Designing an antibody Fv against the forespore shell protein of Hydrogenibacillus

Target sequence: MTMAETKPRHEVGLVDRKALAISGVVRIERFDRERFVLETDGGPLVITGAQLELKNFDVEAGEVAIEGRIDALQYVEAPDGRTKGWLGKLFR

Starting Fv, with heavy (HC) and light (LC) chains each numbered sequentially: VH: QVQLLESGGKLVKPGGSLRLSCAASGFTFSNSHMIWIRQAPGKGLEWISYIDNSGSRIIYADSLMGRFTISRDNAKNSLYLQMNSLRTEDTAVYYCARRLPPLIQIKYGELGNIHWGQGTLVTVSS VL: DIVMTQSPLSLPVTPGEPASISCRSSQSSSDSTIGIALEWYLQKPGQSPQLLIYLISNRASGVPDRFSGSGSGTDFTLKISRVEAEDAGVYYCMQKSQTPSTFGGGTKVEIK

Backbone model:
Amino acid sequence: MTMAETKPRHEVGLVDRKALAISGVVRIERFDRERFVLETDGGPLVITGAQLELKNFDVEAGEVAIEGRIDALQYVEAPDGRTKGWLGKLFR
Amino acid sequence: QVQLLESGGKLVKPGGSLRLSCAASGFTFSNSHMIWIRQAPGKGLEWISYIDNSGSRIIYADSLMGRFTISRDNAKNSLYLQMNSLRTEDTAVYYCARRLPPLIQIKYGELGNIHWGQGTLVTVSS
Amino acid sequence: DIVMTQSPLSLPVTPGEPASISCRSSQSSSDSTIGIALEWYLQKPGQSPQLLIYLISNRASGVPDRFSGSGSGTDFTLKISRVEAEDAGVYYCMQKSQTPSTFGGGTKVEIK
């Protein structure tokens, strides 16, 4: 009740598997047309697909919008406590 | 219909205080992030403060030097700006603004949309 | 703070002719992969500002296709392919990549 009203939300909304809105984004680590790697209040998040484009970003609001063909959204955990080490394997 | 209505602007003397209000209707205020922006007469726009939907994340422009406080009351659909130690350079039209929740933005093709109020004039003069 | 510099400060335009407005940031975003999240606003006389373009090149809902935005790095441009009388006003760019968000100084478009 009161805790939900005082915490920032991390929300994901997907429309038609084409348009994706994400809140509670701390940082965009990197992206290209096939993948977005985000740090979020819900943890590290990898989005995969095709023809992905960043359509909006607002640093103060922590909001990201992506369009393209969305294939997967996967929350990941760093095995050694460092996000870059684990996520670097995914990129290479 | 989204409506934002600022009020409380008036003439005050330097060193005085003033509280602005922004009444919101036509949308889910408690899910929206809110912004105060000002415009001195004949001058450009200046972003001054931001508050997230819960009120837990607040950011101020450094130029305010700690003199203003942003707040919100989600039960009353209202945003506030408490202005203290007013100076003549604070003379401006003050606007509140908000963005739609992200899912609504993408669902209805309204990405990037921001709605501004009509503004309220604060004059700081002897 | 990122300083946004607009040019020209004033732009008289004959109706039906194109207009071009420039905006330059004092630095790139600290996150090199994102760049500058740049918006363009129009403030018509006696009105509050309205959003035209978000994230460099995307038109906001209801904005005519004669408005287009482009740019990369620190240099950005708003173009109006055919200026109409209703386009008169002051145009502002704004960056949302780095707190605090900052506006350019404005470009006044006048219809001659």

All structures here, and all verdicts on whether a change helps, harms or maintains binding, come from computation rather than measurement.

1. Problem: What happens if LC lysine 96, in CDR-L3, changes to arginine? Solution: The change is predicted to be neutral, so the starting design remains the reference. Lys96 forms a salt bridge with target Asp58 and a backbone hydrogen bond with target Val59. Arginine keeps the positive charge, but the variant's pose is too uncertain to interpret.

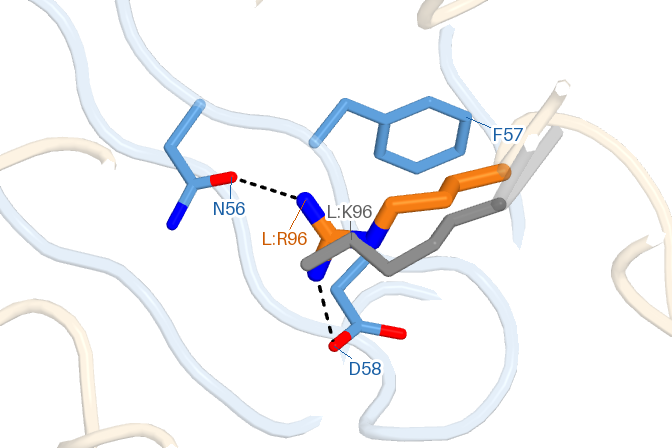
LC lysine 96 to arginine beside target Asn56, Phe57 and Asp58, with the old side chain gray, the new one orange and target residues blue. Here and below, any dashes link polar atoms that lie close in one sampled model; the discussion ignores those that don't recur across predictions.

2. Problem: How does HC proline 102 to valine, in CDR-H3, fare? Solution: It scores far above the reference and replaces it. Val102 keeps proline's contacts with target Ala21 and Glu63, reaches Ala65, and hydrogen-bonds to Glu63 through its backbone. Proline has no backbone NH to donate, so supplying one beside this target strand plausibly explains the gain.

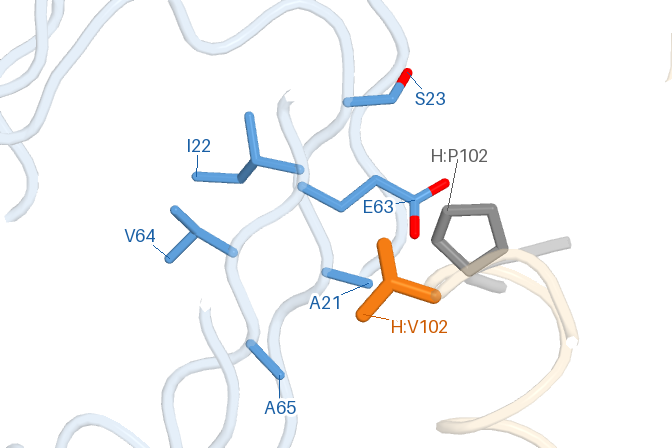
HC proline 102 to valine, with target Ala21, Glu63 and Ala65.

3. Problem: What follows from HC tyrosine 50 to leucine together with HC isoleucine 106 to threonine? Solution: The pair is predicted to be severely damaging and is dropped. In the reference, Tyr50 of CDR-H2 rests against target Glu60 and Ala61, while Ile106 of CDR-H3 covers target Gly13, Val15, Ala19 and Ala21. The variant cannot be placed reliably. Losing the aromatic ring or bringing a hydroxyl to a nonpolar patch could each be responsible.

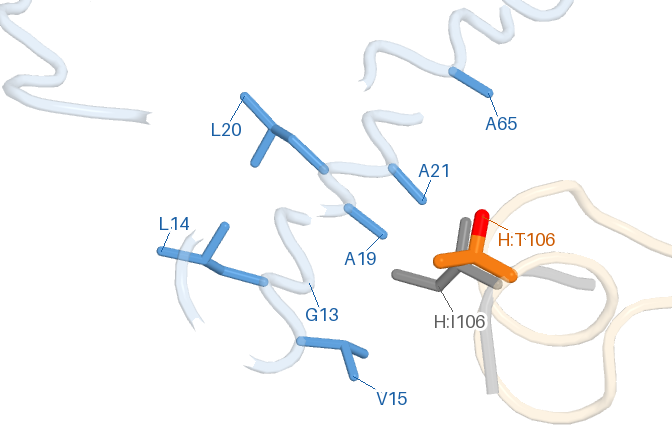
HC isoleucine 106 to threonine, with target Gly13, Val15, Ala19 and Ala21.

4. Problem: What about HC isoleucine 106 to serine with LC serine 101 to asparagine? Solution: This variant underperforms in silico, and the reference stands. Small, polar Ser106 makes no lasting contact with the patch that isoleucine covers. Asn101, in CDR-L3, still hydrogen-bonds to target Glu60, though no longer through its backbone. The vacated nonpolar patch is a likely cause, but the two changes are not separated.

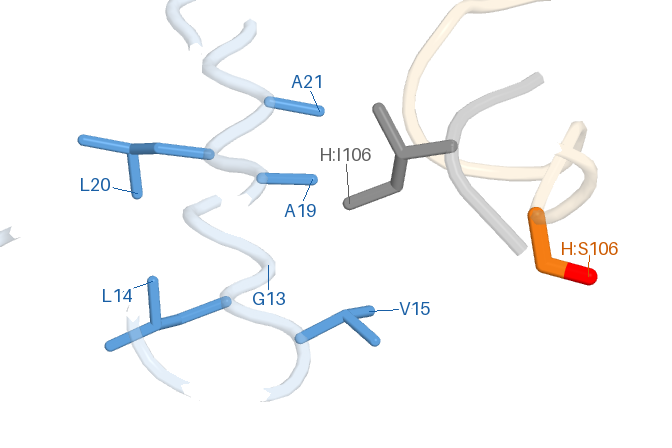
HC isoleucine 106 to serine, with target Gly13, Val15, Ala19 and Ala21.

5. Problem: What is the effect of HC valine 102 to alanine plus LC serine 101 to proline? Solution: The pair is predicted to be tolerated, leaving the reference in place. Ala102 loses target Ala21 and Ala65 but keeps the backbone bond to Glu63, suggesting that this bond matters more than valine's bulk. LC Pro101 only leans on target Glu60, while HC framework Trp47 gains a hydrogen bond to it, perhaps compensating for those serine made.

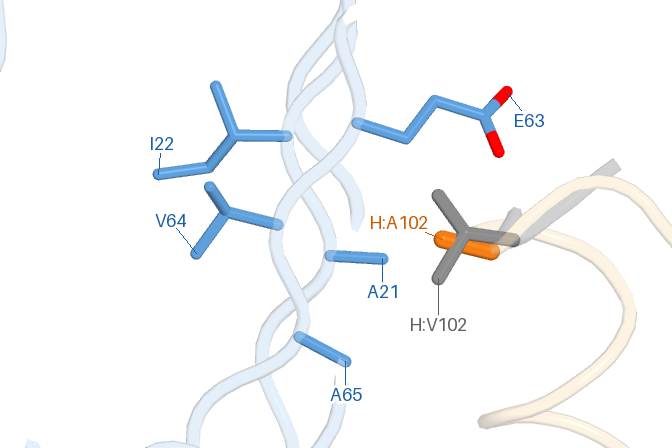
HC valine 102 to alanine, with target Ala21, Glu63 and Ala65.

6. Problem: Where do HC histidine 33 to valine and HC tyrosine 50 to isoleucine leave the design? Solution: It scores below the reference, and neither change is kept. Valine cannot make the hydrogen bond that His33, in CDR-H1, offers target Glu63. Ile50 still touches target Glu60 and Ala61, with a smaller surface than tyrosine. Either change may account for the decline, which comes despite new salt bridges from HC Arg99 to target Asp58 and Glu63.

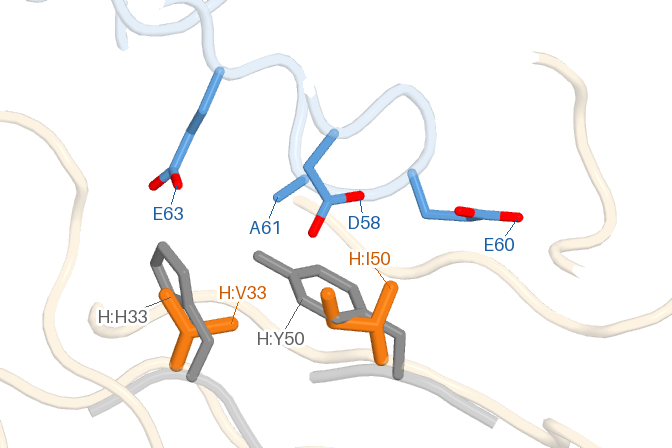
HC tyrosine 50 to isoleucine and histidine 33 to valine, with target Glu60, Ala61 and Glu63.

7. Problem: Does swapping isomers, HC leucine 100 to isoleucine and LC isoleucine 34 to leucine, matter? Solution: The swaps are predicted to be neutral and are not adopted. HC residue 100 only grazes target Glu63 in either form. In CDR-L1, Leu34 keeps target Ile28 but loses Phe31 and Phe57. Meanwhile LC Lys96 regains its salt bridge with target Asp58, which may offset that loss.

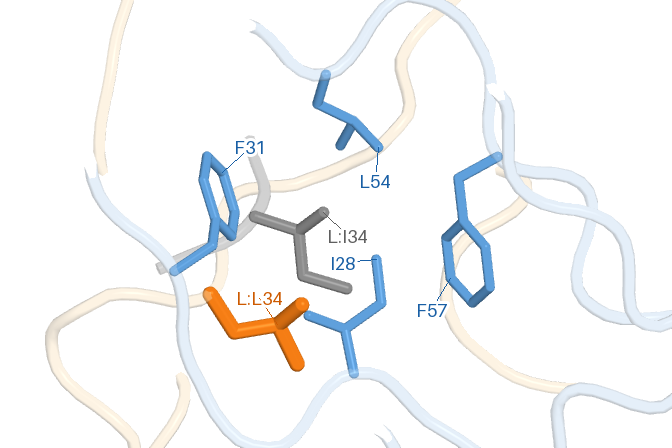
LC isoleucine 34 to leucine, with target Ile28, Phe31 and Phe57.

8. Problem: How does HC leucine 103 to phenylalanine perform alongside LC lysine 96 to arginine? Solution: The combination outperforms in silico and becomes the reference. Leu103 touches target Glu11, Val12 and Ala21, and the broader ring adds Gly13, Ile22 and Ser23. Having no side chain, glycine plausibly leaves room for a flat ring. LC Arg96 forms salt bridges with target Asp58 and Glu60 and hydrogen-bonds to the Phe57 backbone. Its neutral showing in round 1 points toward phenylalanine, but that was a different background, so credit stays with the pair.

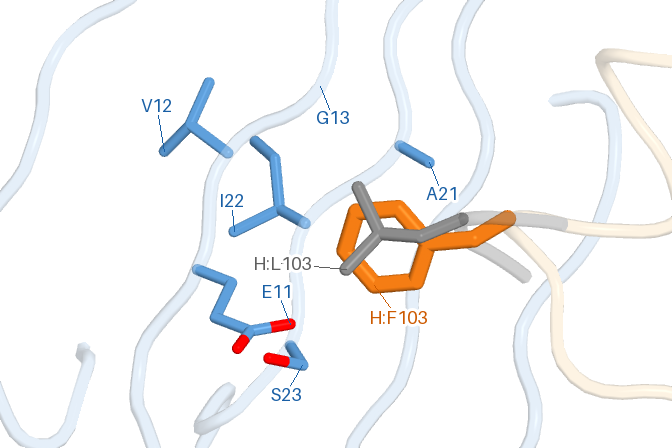
HC leucine 103 to phenylalanine, with target Glu11, Val12, Gly13, Ala21, Ile22 and Ser23.

9. Problem: What does LC threonine 33 to tyrosine do in CDR-L1? Solution: It scores level with the reference, which is retained. Thr33 lies against target Glu29 and Arg30 and hydrogen-bonds to their backbone. Tyrosine gives these up to meet target Phe31, apparently an even trade of polar bonds for aromatic contact.

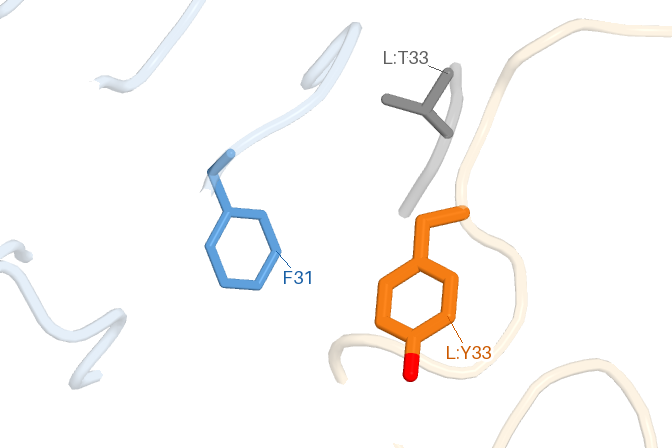
LC threonine 33 to tyrosine beside target Phe31, with the old binder laid onto the new pose.

10. Problem: In the present background, what comes of HC valine 102 to proline? Solution: The reversal is predicted to destabilize the complex greatly and is discarded. Val102 by now touches target Ala21, Asn56, Glu63, Val64 and Ala65, and retains its backbone bond to Glu63. No dependable pose emerges with proline, but the outcome agrees with rounds 2 and 5: this position seems to need a backbone NH.

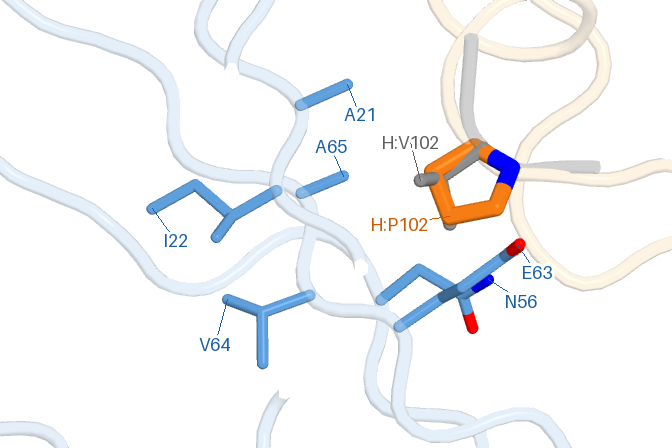
HC valine 102 to proline, with target Ala21, Asn56, Glu63, Val64 and Ala65.

11. Problem: What results from HC leucine 111 to phenylalanine, in CDR-H3? Solution: This single change is predicted to be beneficial and gives the new reference. Leucine reaches only target Lys55, whereas phenylalanine also spans Ala65 and Glu67. Lysine and glutamate have nonpolar stretches beneath their charged tips, and these, with the small alanine, probably make a good seat for a ring.

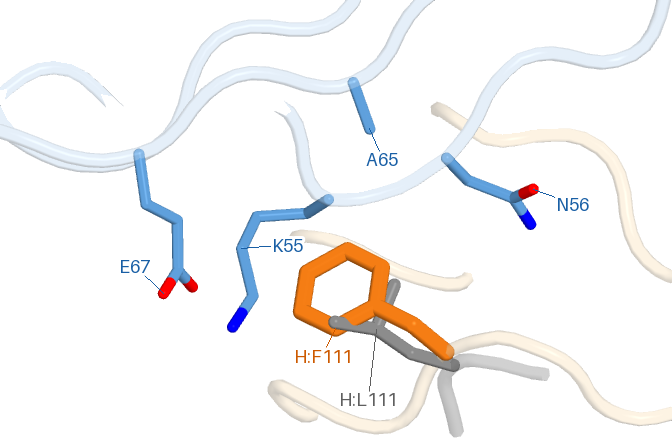
HC leucine 111 to phenylalanine, with target Lys55, Ala65 and Glu67.

12. Problem: How do HC proline 101 to threonine and HC glutamine 105 to glutamate, both in CDR-H3, fare together? Solution: They score above the reference and are both carried forward. Residue 101 merely brushes target Glu63 before and after. Glu105 keeps glutamine's hydrogen bond to target Asn56 and also presses against it. Elsewhere, HC Tyr50 gains a hydrogen bond to the target Ala61 backbone, while LC Arg96 loses its salt bridge to Glu60. A closer fit at Asn56 may help, but neither change is tested alone.

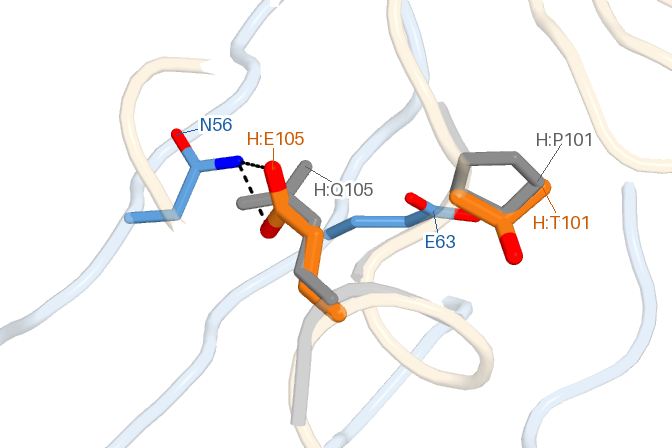
HC glutamine 105 to glutamate and proline 101 to threonine, with target Asn56 and Glu63.

13. Problem: With this reference, what does LC threonine 33 to tyrosine do? Solution: It is predicted to be neutral, and threonine stays. Thr33 now touches target Ile28 and Phe31, hydrogen-bonding to the Ile28 backbone. Tyrosine spreads from Ile28 through Phe31 and bonds to the Phe31 backbone instead. The contacts do not explain why wider coverage brings no gain.

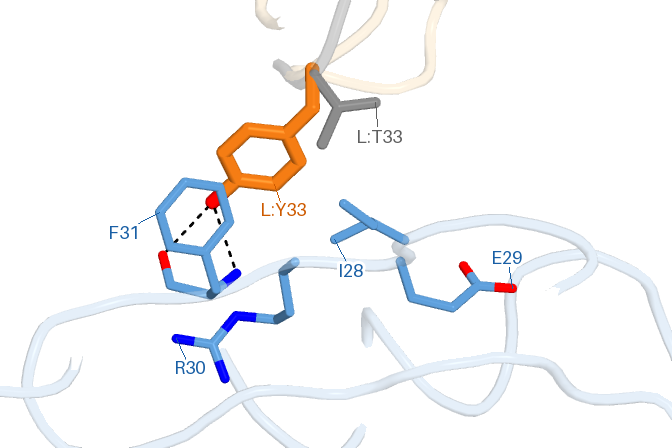
LC threonine 33 to tyrosine, with target Ile28, Glu29, Arg30 and Phe31.

14. Problem: What is the consequence of HC aspartate 52 to asparagine, in CDR-H2? Solution: The variant scores about the same, so the reference holds. Both side chains only skim target Pro8. With no charged partner on the target, this peripheral position probably has little to gain or lose from neutralization.

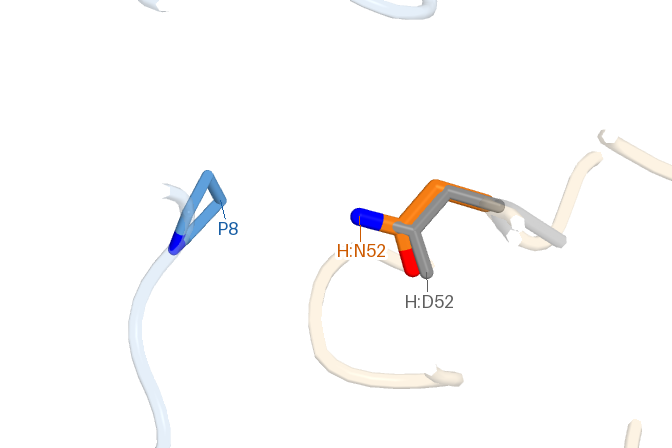
HC aspartate 52 to asparagine, with target Pro8.

15. Problem: What happens now on changing HC phenylalanine 111 to leucine? Solution: The design underperforms by a wide margin in silico, and phenylalanine stays. Leucine keeps target Lys55 but loses Ala65 and Glu67. This mirrors round 11 and supports the inference that the ring's reach across these residues is what counts.

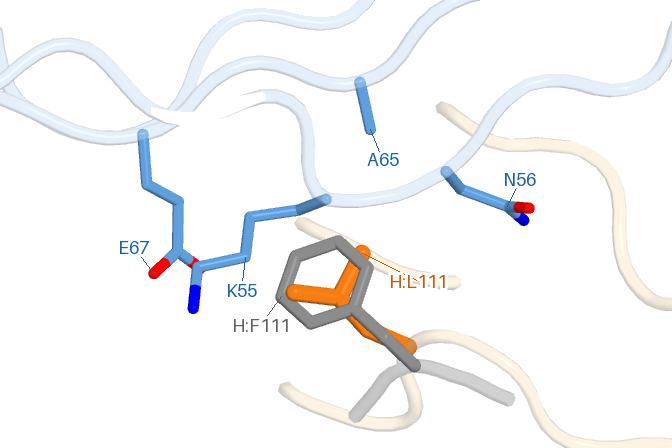
HC phenylalanine 111 to leucine, with target Lys55, Ala65 and Glu67.

16. Problem: How does HC threonine 101 to proline combine with LC alanine 37 to leucine? Solution: The pair is predicted to be tolerated but is not adopted. HC residue 101 remains marginal to target Glu63. In CDR-L1, Ala37 scarcely reaches target Phe57, while leucine settles against both Leu54 and Phe57. HC Tyr50 loses its bond to the target Ala61 backbone. Either both changes matter little or their effects cancel, so Glu105 cannot be given sole credit for round 12.

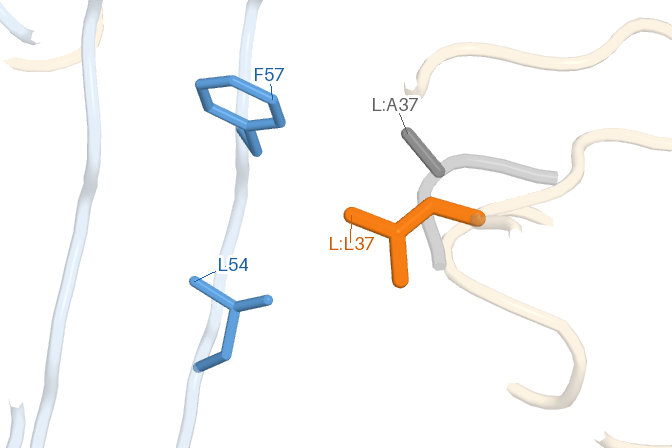
LC alanine 37 to leucine, with target Leu54 and Phe57.

17. Problem: What do LC threonine 33 to tyrosine and LC alanine 37 to leucine do together? Solution: They score on a par with the reference, which is unchanged. Leu37 again meets target Leu54 and Phe57. Tyr33 leaves target Ile28 and Phe31 for Arg30, Gly88 and Lys89, with a backbone hydrogen bond to Glu29, and LC Asp31 gains a salt bridge with target Lys84. Tyrosine finds different partners in each round, suggesting that it has no well-defined site.

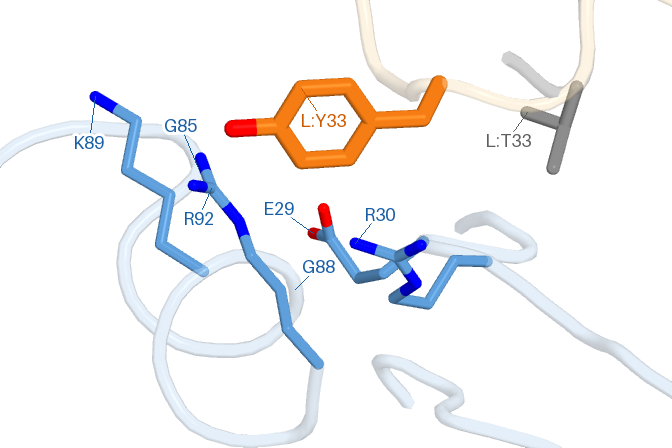
LC threonine 33 to tyrosine with target Glu29, Arg30, Gly88 and Lys89, the old binder laid onto the new pose.

The best design is the reference from round 12, which scores far above the start and has a confidently predicted interface. It carries HC Thr101, Val102, Phe103, Glu105 and Phe111, and LC Arg96.

Final sequence: VH: QVQLLESGGKLVKPGGSLRLSCAASGFTFSNSHMIWIRQAPGKGLEWISYIDNSGSRIIYADSLMGRFTISRDNAKNSLYLQMNSLRTEDTAVYYCARRLTVFIEIKYGEFGNIHWGQGTLVTVSS VL: DIVMTQSPLSLPVTPGEPASISCRSSQSSSDSTIGIALEWYLQKPGQSPQLLIYLISNRASGVPDRFSGSGSGTDFTLKISRVEAEDAGVYYCMQRSQTPSTFGGGTKVEIK

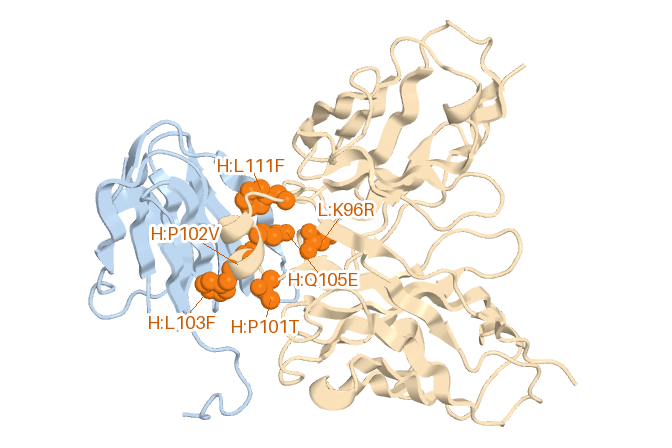
The whole final complex, with the target pale blue, the binder pale orange and side chains that differ from the start as orange spheres.

What does this target want from a binder? The predictions favor a CDR-H3 that covers its strands with nonpolar side chains. The firmest preferences, each tested alone in both directions, are valine over proline at HC 102, where the backbone bonds to target Glu63, and phenylalanine over leucine at HC 111, across target Lys55, Ala65 and Glu67. Paired changes also support an aromatic HC 103 over target Gly13 and Ala21, a hydrophobic HC 106 over target Val15 and Ala19, and glutamate at HC 105 beside target Asn56.

Around the target's acidic stretch, the favored design offers polar partners: LC Arg96 for Asp58, LC Ser101 and HC Arg57 for Glu60, HC Tyr50 for the Ala61 backbone, and HC His33 for Glu63. LC 101 appears flexible in its requirements, and larger side chains in CDR-L1 add contacts without predicted benefit. The predictions argue most strongly against proline at HC 102 and leucine at HC 111 and, less certainly because the changes came in pairs, against a small polar residue at HC 106 or aliphatic replacements for HC His33 and Tyr50.